User: The target is an HMA domain-containing protein from Flavobacteriales: MLFSVLTVQSVIGQETSTTITQEEKEELVNATFTVYGNCGMCKKRIEKAALSVDGVKEANWDVETKVLSVKFSDITFGENNYSINTVSEKIAAVGHDTQFNKASKDDYNALPGCCQYDRPENKTEEHNHNHKH

The starting binder is a nanobody: DVQLVESGGGLVQPGGSLRLSCAASESIFGVNYMAWYRQGPGEQRELVAVIRSSGTTRYADSVKGRFTISRDNAKNMVYLLMSNLRPEDTAVYYCNRQFFGPWGQGTQVTVSS

Predicted starting complex, target first:
């Protein structure tokens, strides 16, 4: 029947051009959060840790404001169930407290001395002690 | 902190339908991505559906064609209409801003005869 053939042919352009173009174009998500550190070596370490998360495309930590800005792929983060906490955990794992996660004592103490920022009210006893399992 | 409260879960037979609701404590008008996740027994939490502020939606392959996410920015509500439910859809369902924690209590959906 002519209708069946026409239906298949007319859907081809709709499906391939519109849907594939939308799904192939990632959208970059912008997010900011506080990361604690002192210096240019902290900046490189923090940014490298953020960029190590698959889908993070840009990371810029401002030493004066302590604000990390990241841009990441919505597709990659969605497919992996990643979140801002995923990025924050990587940064804490290299010794830098964030507004969401605290570095362990061992990871903080492994920082070079010039990178050992002051940890006022964020001493990590509560991170180790009160974290529920 | 935006608080999100999920509701609408329950016990339903295979093939049945449920509509989940997510009430936000603050405006979601400027929130680009709202999502539903689920976590089954002993499983990791997985993304189920996403809706952008533009209205564009995405779905996990396992629910595509059966679930519909929607949002009402004026009421600060996000919805998940679930149809043709299967036993494997049994999980705690969570609403969240995609990519941002923390998680609420969720709402239990149990699909069983």
């Amino acid at each position: 029947m002519l209708f069946s053939v026409l239906t298949v042919q007319s859907v081809i352009g709709q499906e391939t051009s519109t849907t594939i173009t939308q799904e192939e174009k990632e959208e970059l998500v912008n997010a900011t959060f506080t990361v604690y550190g002192n210096c240019g070596m902290c900046k490189k370490r923090i940014e490298k840790a953020a960029l190590s998360v698959d889908g993070v495309k840009e990371a810029n930590w401002d030493v004066e404001t302590k604000v990390l800005s990241v841009k990441f792929s919505d597709i990659t983060f969605g497919e992996n169930n990643y979140s801002i906490n995923t990025v924050s955990e990587k940064i804490a794992a290299v010794g830098h407290d964030t507004q969401f996660n605290k570095a362990s004592k061992d990871d903080y103490n492994a920082l070079p001395g010039c990178c050992q920022y002051d940890r006022p009210e964020n001493k990590t006893e509560e991170h180790n002690h009160n974290h529920k399992h | 902190d935006v608080q999100l409260v999920e509701s609408g879960g329950g016990l339903v037979q295979p093939g049945g339908s449920l509509r989940l609701s997510c009430a936000a404590s603050e405006s979601i008008f400027g929130v680009n991505y709202m999502a539903w996740y689920r976590q089954g027994p002993g499983e990791q939490r997985e993304l189920v559906a996403v809706i952008r502020s533009s209205g564009t939606t995405r779905y996990a392959d396992s629910v595509k064609g059966r679930f519909t996410i929607s949002r009402d920015n004026a009421k600060n509500m996000v919805y998940l209409l679930m149809s043709n439910l299967r036993p494997e859809d049994t999980a705690v369902y969570y609403c969240n801003r995609q990519f941002f924690g923390p998680w609420g209590q969720g709402t239990q959906v149990t699909v069983s005869s």

Where do they meet?

Expert: The target offers a hydrophobic patch, formed by Val29, Ala31, Phe72, Phe77 and Ile84, beside an acidic region containing Glu24, Glu27 and Asp74. The binder's CDR3 loop covers the patch with Phe99 and Phe100. Its Tyr33 in CDR1 hydrogen-bonds to target Glu27 and Asp74, and its Arg52 in CDR2 forms salt bridges with the same pair.

Numbering runs sequentially along each chain, not by an antibody scheme, and both chains have a Phe100. Every structure here, and every gain, loss or tie, is a computational estimate rather than a measurement.

User: What comes of the first step, with tyrosine in place of the binder's Phe99 and leucine in place of its Phe100?

Expert: It scores below the starting design, which remains the template, meaning the best design so far. Originally, Phe99 rests against target Val29, Phe72, Asp74 and Phe77 and shares a backbone hydrogen bond with Ile84, while binder Phe100 meets Ala31 and Ile84. The variant has no reliable pose. Either the added hydroxyl or the lost ring could disturb this largely nonpolar fit.

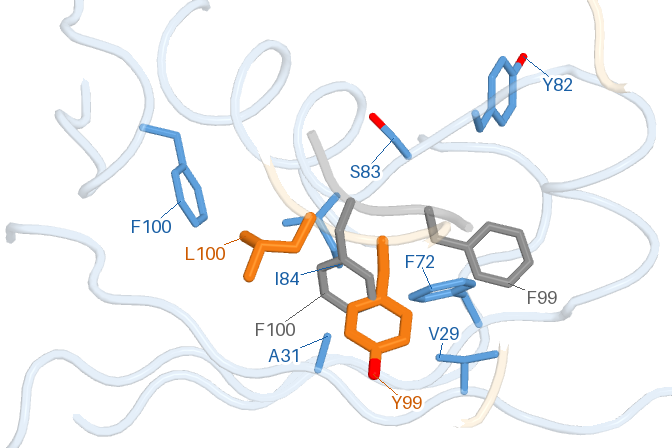
Tyrosine and leucine in place of binder Phe99 and Phe100, overlaid on the template's pose near target Val29 and Ile84, with old side chains gray, new ones orange and target residues blue. These views use one predicted model apiece and draw its polar contacts as dashes; some don't hold up in repeat predictions, and the text doesn't count them.

User: And methionine in place of Gly101, in CDR3?

Expert: The predicted effect is positive, and Met101 enters the template. Glycine makes no lasting contact, whereas methionine reaches the target's Asn85 and Phe100. Its flexible, nonpolar side chain probably extends the surface that CDR3 covers.

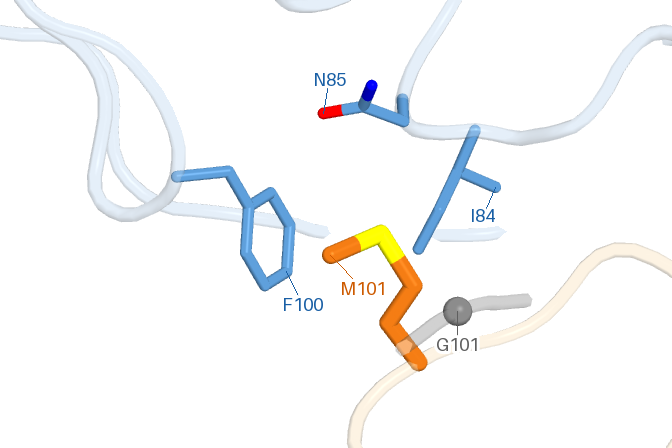
Methionine in place of Gly101, with target Ile84, Asn85 and Phe100.

User: What about tyrosine in place of Arg52, with serine in place of Phe99?

Expert: That pair is far inferior by the score, and its placement is uncertain. In this template Arg52 only grazes target Glu24 and Asp74, while Phe99 lies against Val29, Phe72, Asp74, Phe77 and Gly78. Small, polar serine would probably leave that space unfilled, though the two mutations cannot be judged separately.

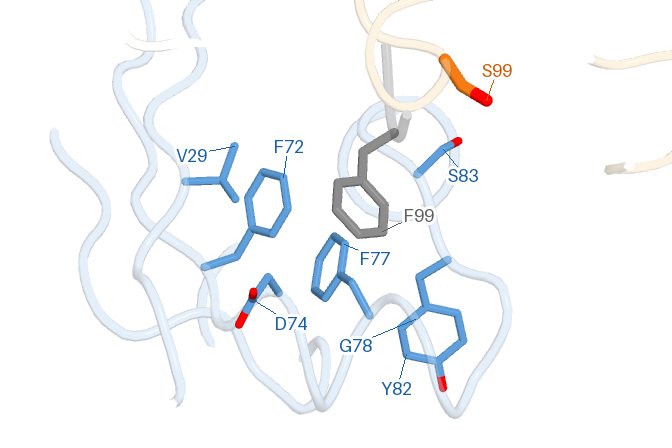
Serine in place of Phe99, overlaid on the template's pose near target Val29, Phe72 and Phe77.

User: How does lysine in place of Met101 fare?

Expert: It scores far below the template. Methionine's packing against target Asn85 and Phe100 gives way to a complex with no dependable arrangement. Lysine is similarly long and flexible, so the likely difficulty is bringing a charge into a spot that suits a neutral chain.

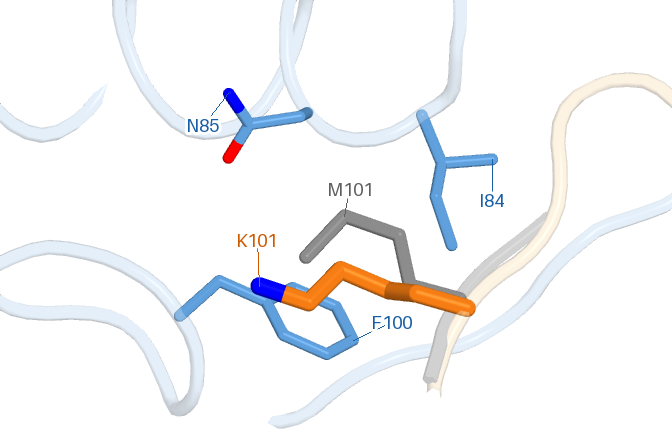
Lysine in place of Met101, overlaid on the template's pose beside target Ile84, Asn85 and Phe100.

User: Suppose the binder has arginine in place of Thr56 and leucine in place of Phe100?

Expert: The predicted effect is negative. Thr56, in CDR2, has no regular partner, while binder Phe100 covers target Val29, Ala31 and Ile84. The variant cannot be placed confidently. Leucine may cover that surface less well than a ring, but the arginine could also contribute.

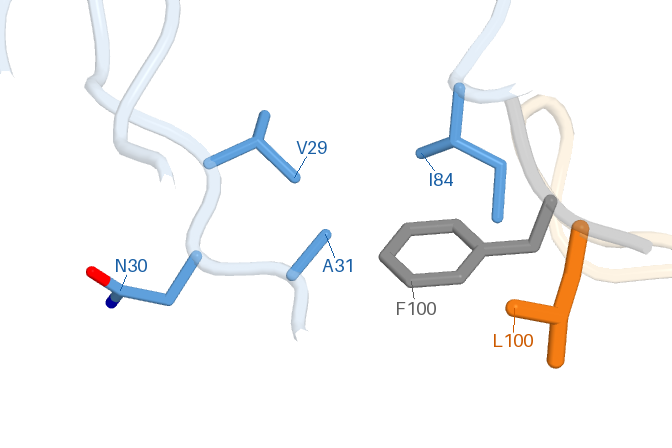
Leucine in place of binder Phe100, overlaid on the template's pose near target Val29, Ala31 and Ile84.

User: And isoleucine in place of the binder's Phe100, alone?

Expert: This is inferior by the score. No trustworthy pose replaces the ring's packing on target Val29, Ala31 and Ile84. Since isoleucine is also hydrophobic, phenylalanine's size or flat shape seems to matter.

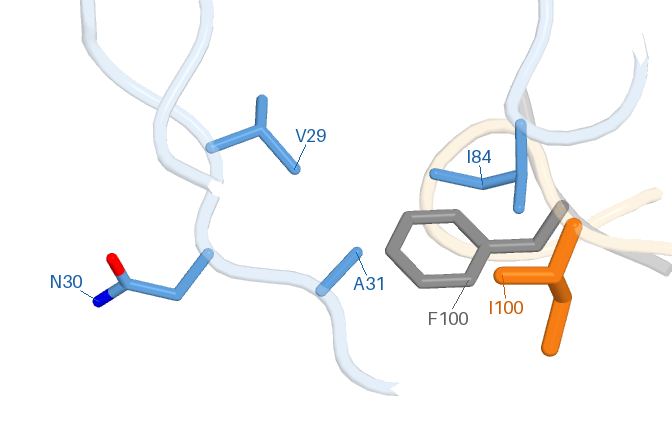
Isoleucine in place of binder Phe100, with target Val29, Ala31 and Ile84.

User: What happens with arginine in place of Tyr33 and isoleucine in place of Thr56?

Expert: The design scores far above the template, and both mutations carry forward. Tyr33 hydrogen-bonds to target Glu27 and Asp74 and leans on Val29 and Asp74. Arg33 concentrates on Asp74, packing against it and forming a salt bridge. Position 56 has no consistent contact before or after. Charge pairing is a plausible explanation, although this step does not isolate it.

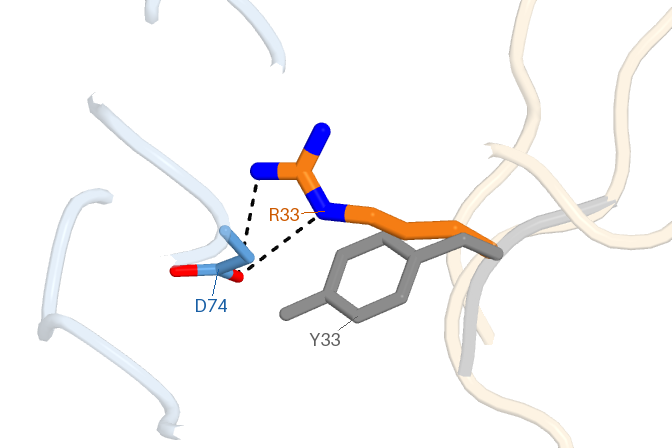
Arginine in place of Tyr33 beside target Asp74, with the old binder overlaid on the new pose.

User: What does arginine in place of Phe99 do?

Expert: Its predicted effect is strongly negative. The template's ring sits against target Phe72, Asp74, Phe77 and Gly78, with its backbone bonded to Ile84, and the variant finds no convincing pose. Despite the nearby Asp74, this pocket appears too nonpolar for arginine.

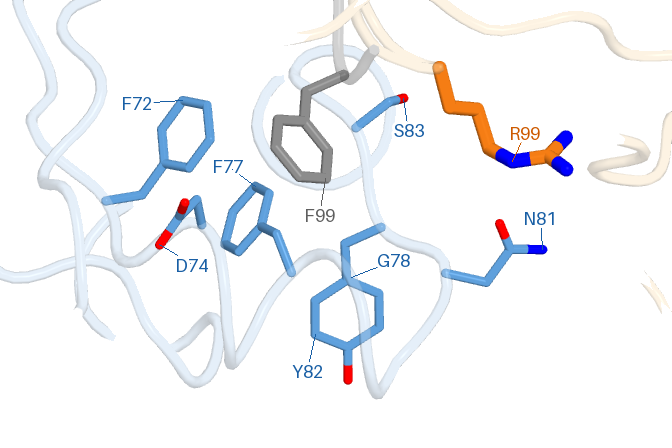
Arginine in place of Phe99, overlaid on the template's pose near target Phe72, Asp74 and Phe77.

User: How about tyrosine in place of the binder's Phe100, plus aspartate in place of Met101?

Expert: Together they score below the template. The binder shifts, and Tyr100 touches target Ile84 instead of Val29 and Ala31, phenylalanine's partners in this template. Asp101 keeps target Asn85 and hydrogen-bonds to Ser83, but loses the target's Phe100. Elsewhere, binder Arg33 gains a salt bridge to Glu27, and binder Phe99 loses Gly78. The new polar bonds apparently do not repay the lost packing.

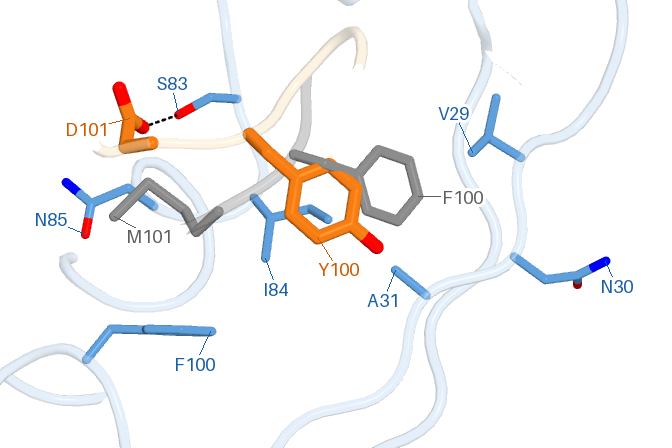
Tyrosine and aspartate in place of binder Phe100 and Met101, with target Val29, Ala31, Ser83, Ile84, Asn85 and Phe100.

User: And proline in place of Arg33, with lysine in place of Arg58?

Expert: This design is superior by the score and becomes the template. Pro33 gives up the salt bridge to target Asp74 and rests on Val29. In CDR2, Lys58 forms a salt bridge with target Glu24, where Arg58 has no stable contact.

The pose also moves. Binder Arg52 now packs against target Glu27 and hydrogen-bonds to the backbone of Lys25. The backbone of binder Ser53 bonds to Glu27, while binder Asn32 loses its bond to that residue. The gain may come from CDR2 engaging the acidic region more fully, but neither mutation can take sole credit.

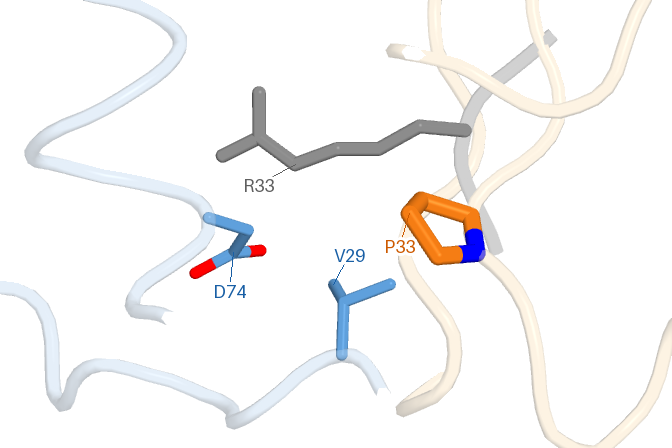
Proline in place of Arg33, with target Val29 and Asp74.

User: What follows from histidine in place of Tyr59?

Expert: It scores about level with the template and is not kept. The pose shifts, but neither side chain at this CDR2 position holds a contact with the target, which fits the neutral result.

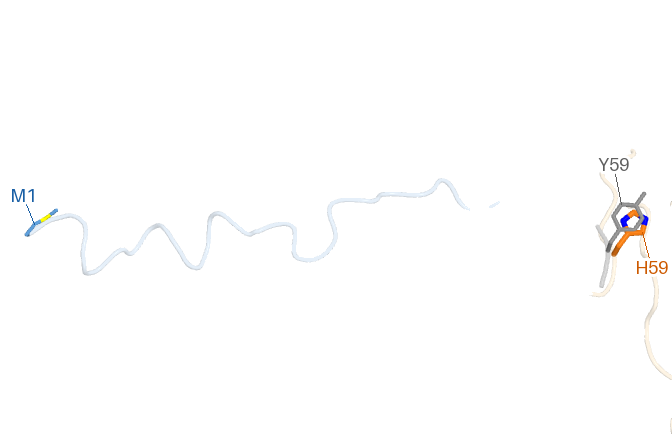
Histidine in place of Tyr59, with target Met1.

User: What of aspartate in place of Lys58 and arginine in place of Met101?

Expert: The predicted effect is strongly negative, and the pose is unresolved. In the template, Lys58 pairs with target Glu24, and Met101 lies against target Ile84, Asn85 and Phe100. Aspartate could repel Glu24, and arginine brings charge to a largely nonpolar contact. Either or both may be responsible.

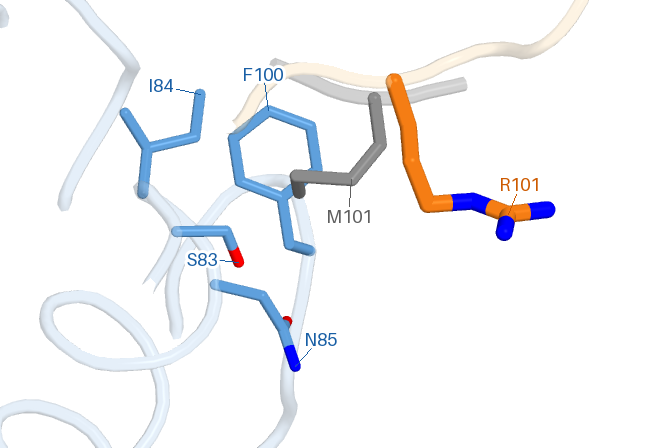
Arginine in place of Met101, overlaid on the template's pose near target Ile84, Asn85 and Phe100.

User: And histidine in place of both Tyr59 and Phe99?

Expert: That scores far below the template. Tyr59 has no steady partner, but Phe99 fits among target Val29, Phe72, Asp74, Phe77 and Gly78, and the variant lacks a reliable pose. Because His59 alone is neutral, His99 is the likely cause. Its smaller, more polar ring seems a poor substitute.

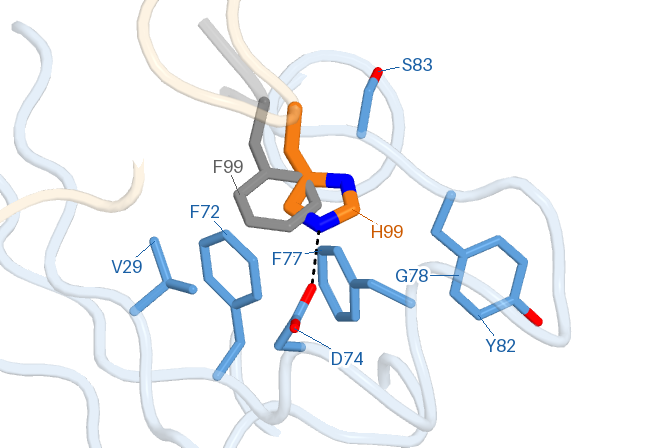
Histidine in place of Phe99, with target Val29, Phe72, Asp74 and Phe77.

User: How does valine in place of Phe99 compare?

Expert: It is far inferior by the score, with no well-defined complex. Valine is nonpolar but short and branched, and probably cannot span the pocket from target Val29 to Phe77 as phenylalanine does.

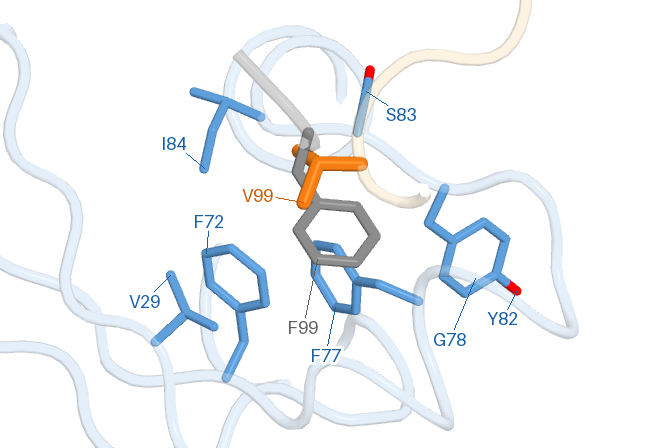
Valine in place of Phe99, with target Val29, Phe72, Phe77 and Ile84.

User: What about glutamate in place of the binder's Phe100 and isoleucine in place of Met101?

Expert: This step has a large negative predicted effect. Glu100 only brushes target Ala31 and Ile84, whereas phenylalanine packs against both and against Val29. Ile101 retains target Asn85 and Phe100 but loses methionine's contact with Ile84. Thinner packing and a charge on the hydrophobic patch are plausible causes.

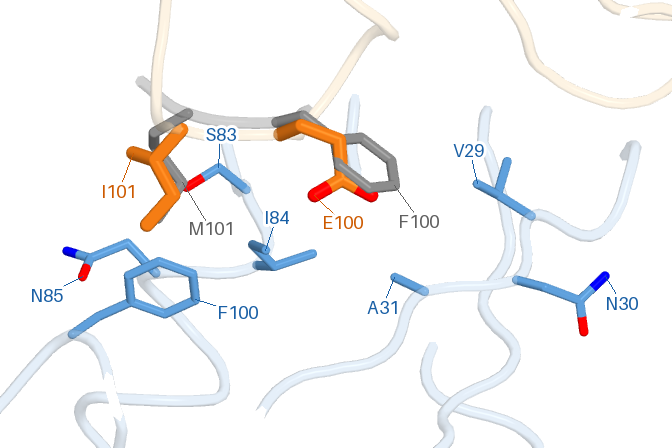
Glutamate and isoleucine in place of binder Phe100 and Met101, with target Val29, Ala31, Ile84, Asn85 and Phe100.

User: Suppose the binder has arginine in place of Phe99 and methionine in place of Phe100?

Expert: It scores far below the template and cannot be positioned with confidence. Both rings covering the target's patch, from Ala31 to Phe77, are gone. Arg99 alone is already very unfavorable on an earlier template, so methionine's share is unclear.

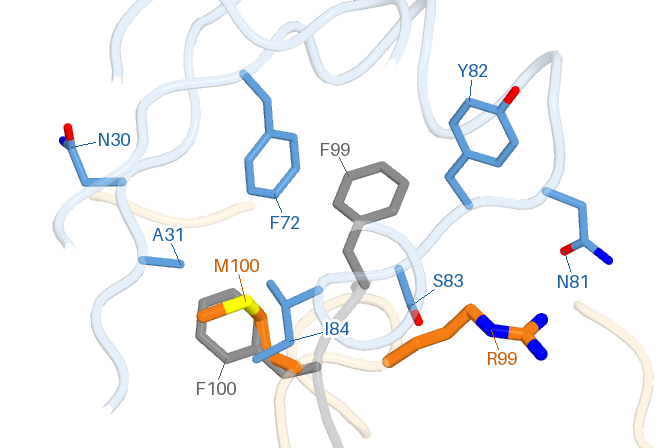
Arginine and methionine in place of binder Phe99 and Phe100, overlaid on the template's pose near target Ala31, Phe72 and Ile84.

User: And leucine in place of Arg52, with aspartate in place of Ser54?

Expert: By the score, this CDR2 pair is far inferior. The template's Arg52 forms salt bridges with target Glu27 and Asp74 and bonds to the Lys25 backbone, while its Ser54 bonds to Glu27 through both backbone and side chain. No credible pose emerges for the variant. Leucine cannot make those salt bridges, and aspartate probably repels Glu27.

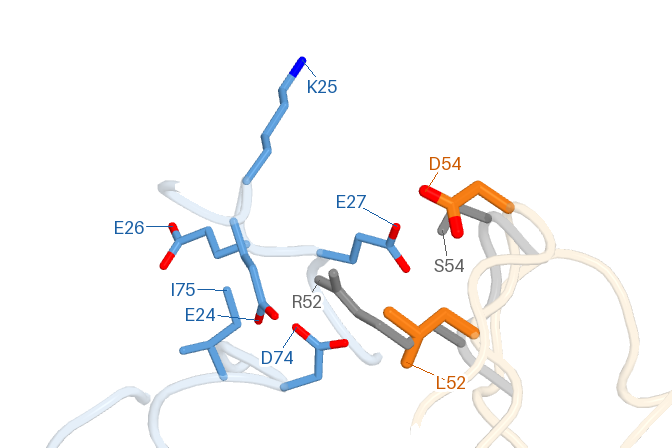
Leucine and aspartate in place of Arg52 and Ser54, overlaid on the template's pose near target Lys25, Glu27 and Asp74.

User: Which design is best overall?

Expert: The one carrying Pro33, Ile56, Lys58 and Met101 scores far above the start and has a confidently predicted interface. Its sequence is: DVQLVESGGGLVQPGGSLRLSCAASESIFGVNPMAWYRQGPGEQRELVAVIRSSGITKYADSVKGRFTISRDNAKNMVYLLMSNLRPEDTAVYYCNRQFFMPWGQGTQVTVSS

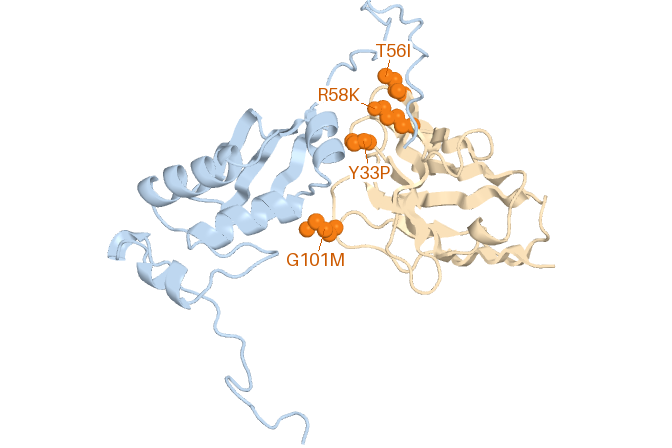
The whole final complex, with the target pale blue, the binder pale orange and side chains that differ from the start as orange spheres.

User: What does this target want from a binder?

Expert: The predictions favor a hydrophobic CDR3. Phe99 fills the pocket around target Val29, Phe72 and Phe77 and bonds to the Ile84 backbone. Binder Phe100 covers Val29, Ala31 and Ile84, and the long, neutral Met101 extends to target Asn85 and Phe100.

At the acidic region they favor positive charges and hydrogen-bond donors in CDR2: Arg52 for target Glu27 and Asp74, Ser54 and the Ser53 backbone for Glu27, and Lys58 for Glu24. Binder position 33 seems more adaptable, since arginine and proline each appear in an improved pair, and positions 56 and 59 make no steady contact.

The predictions argue against smaller or charged residues at 99, isoleucine at 100 and lysine at 101. Less directly, paired mutations also discourage polar residues at 99, losing Arg52, and placing acids at 54, 58, 100 or 101.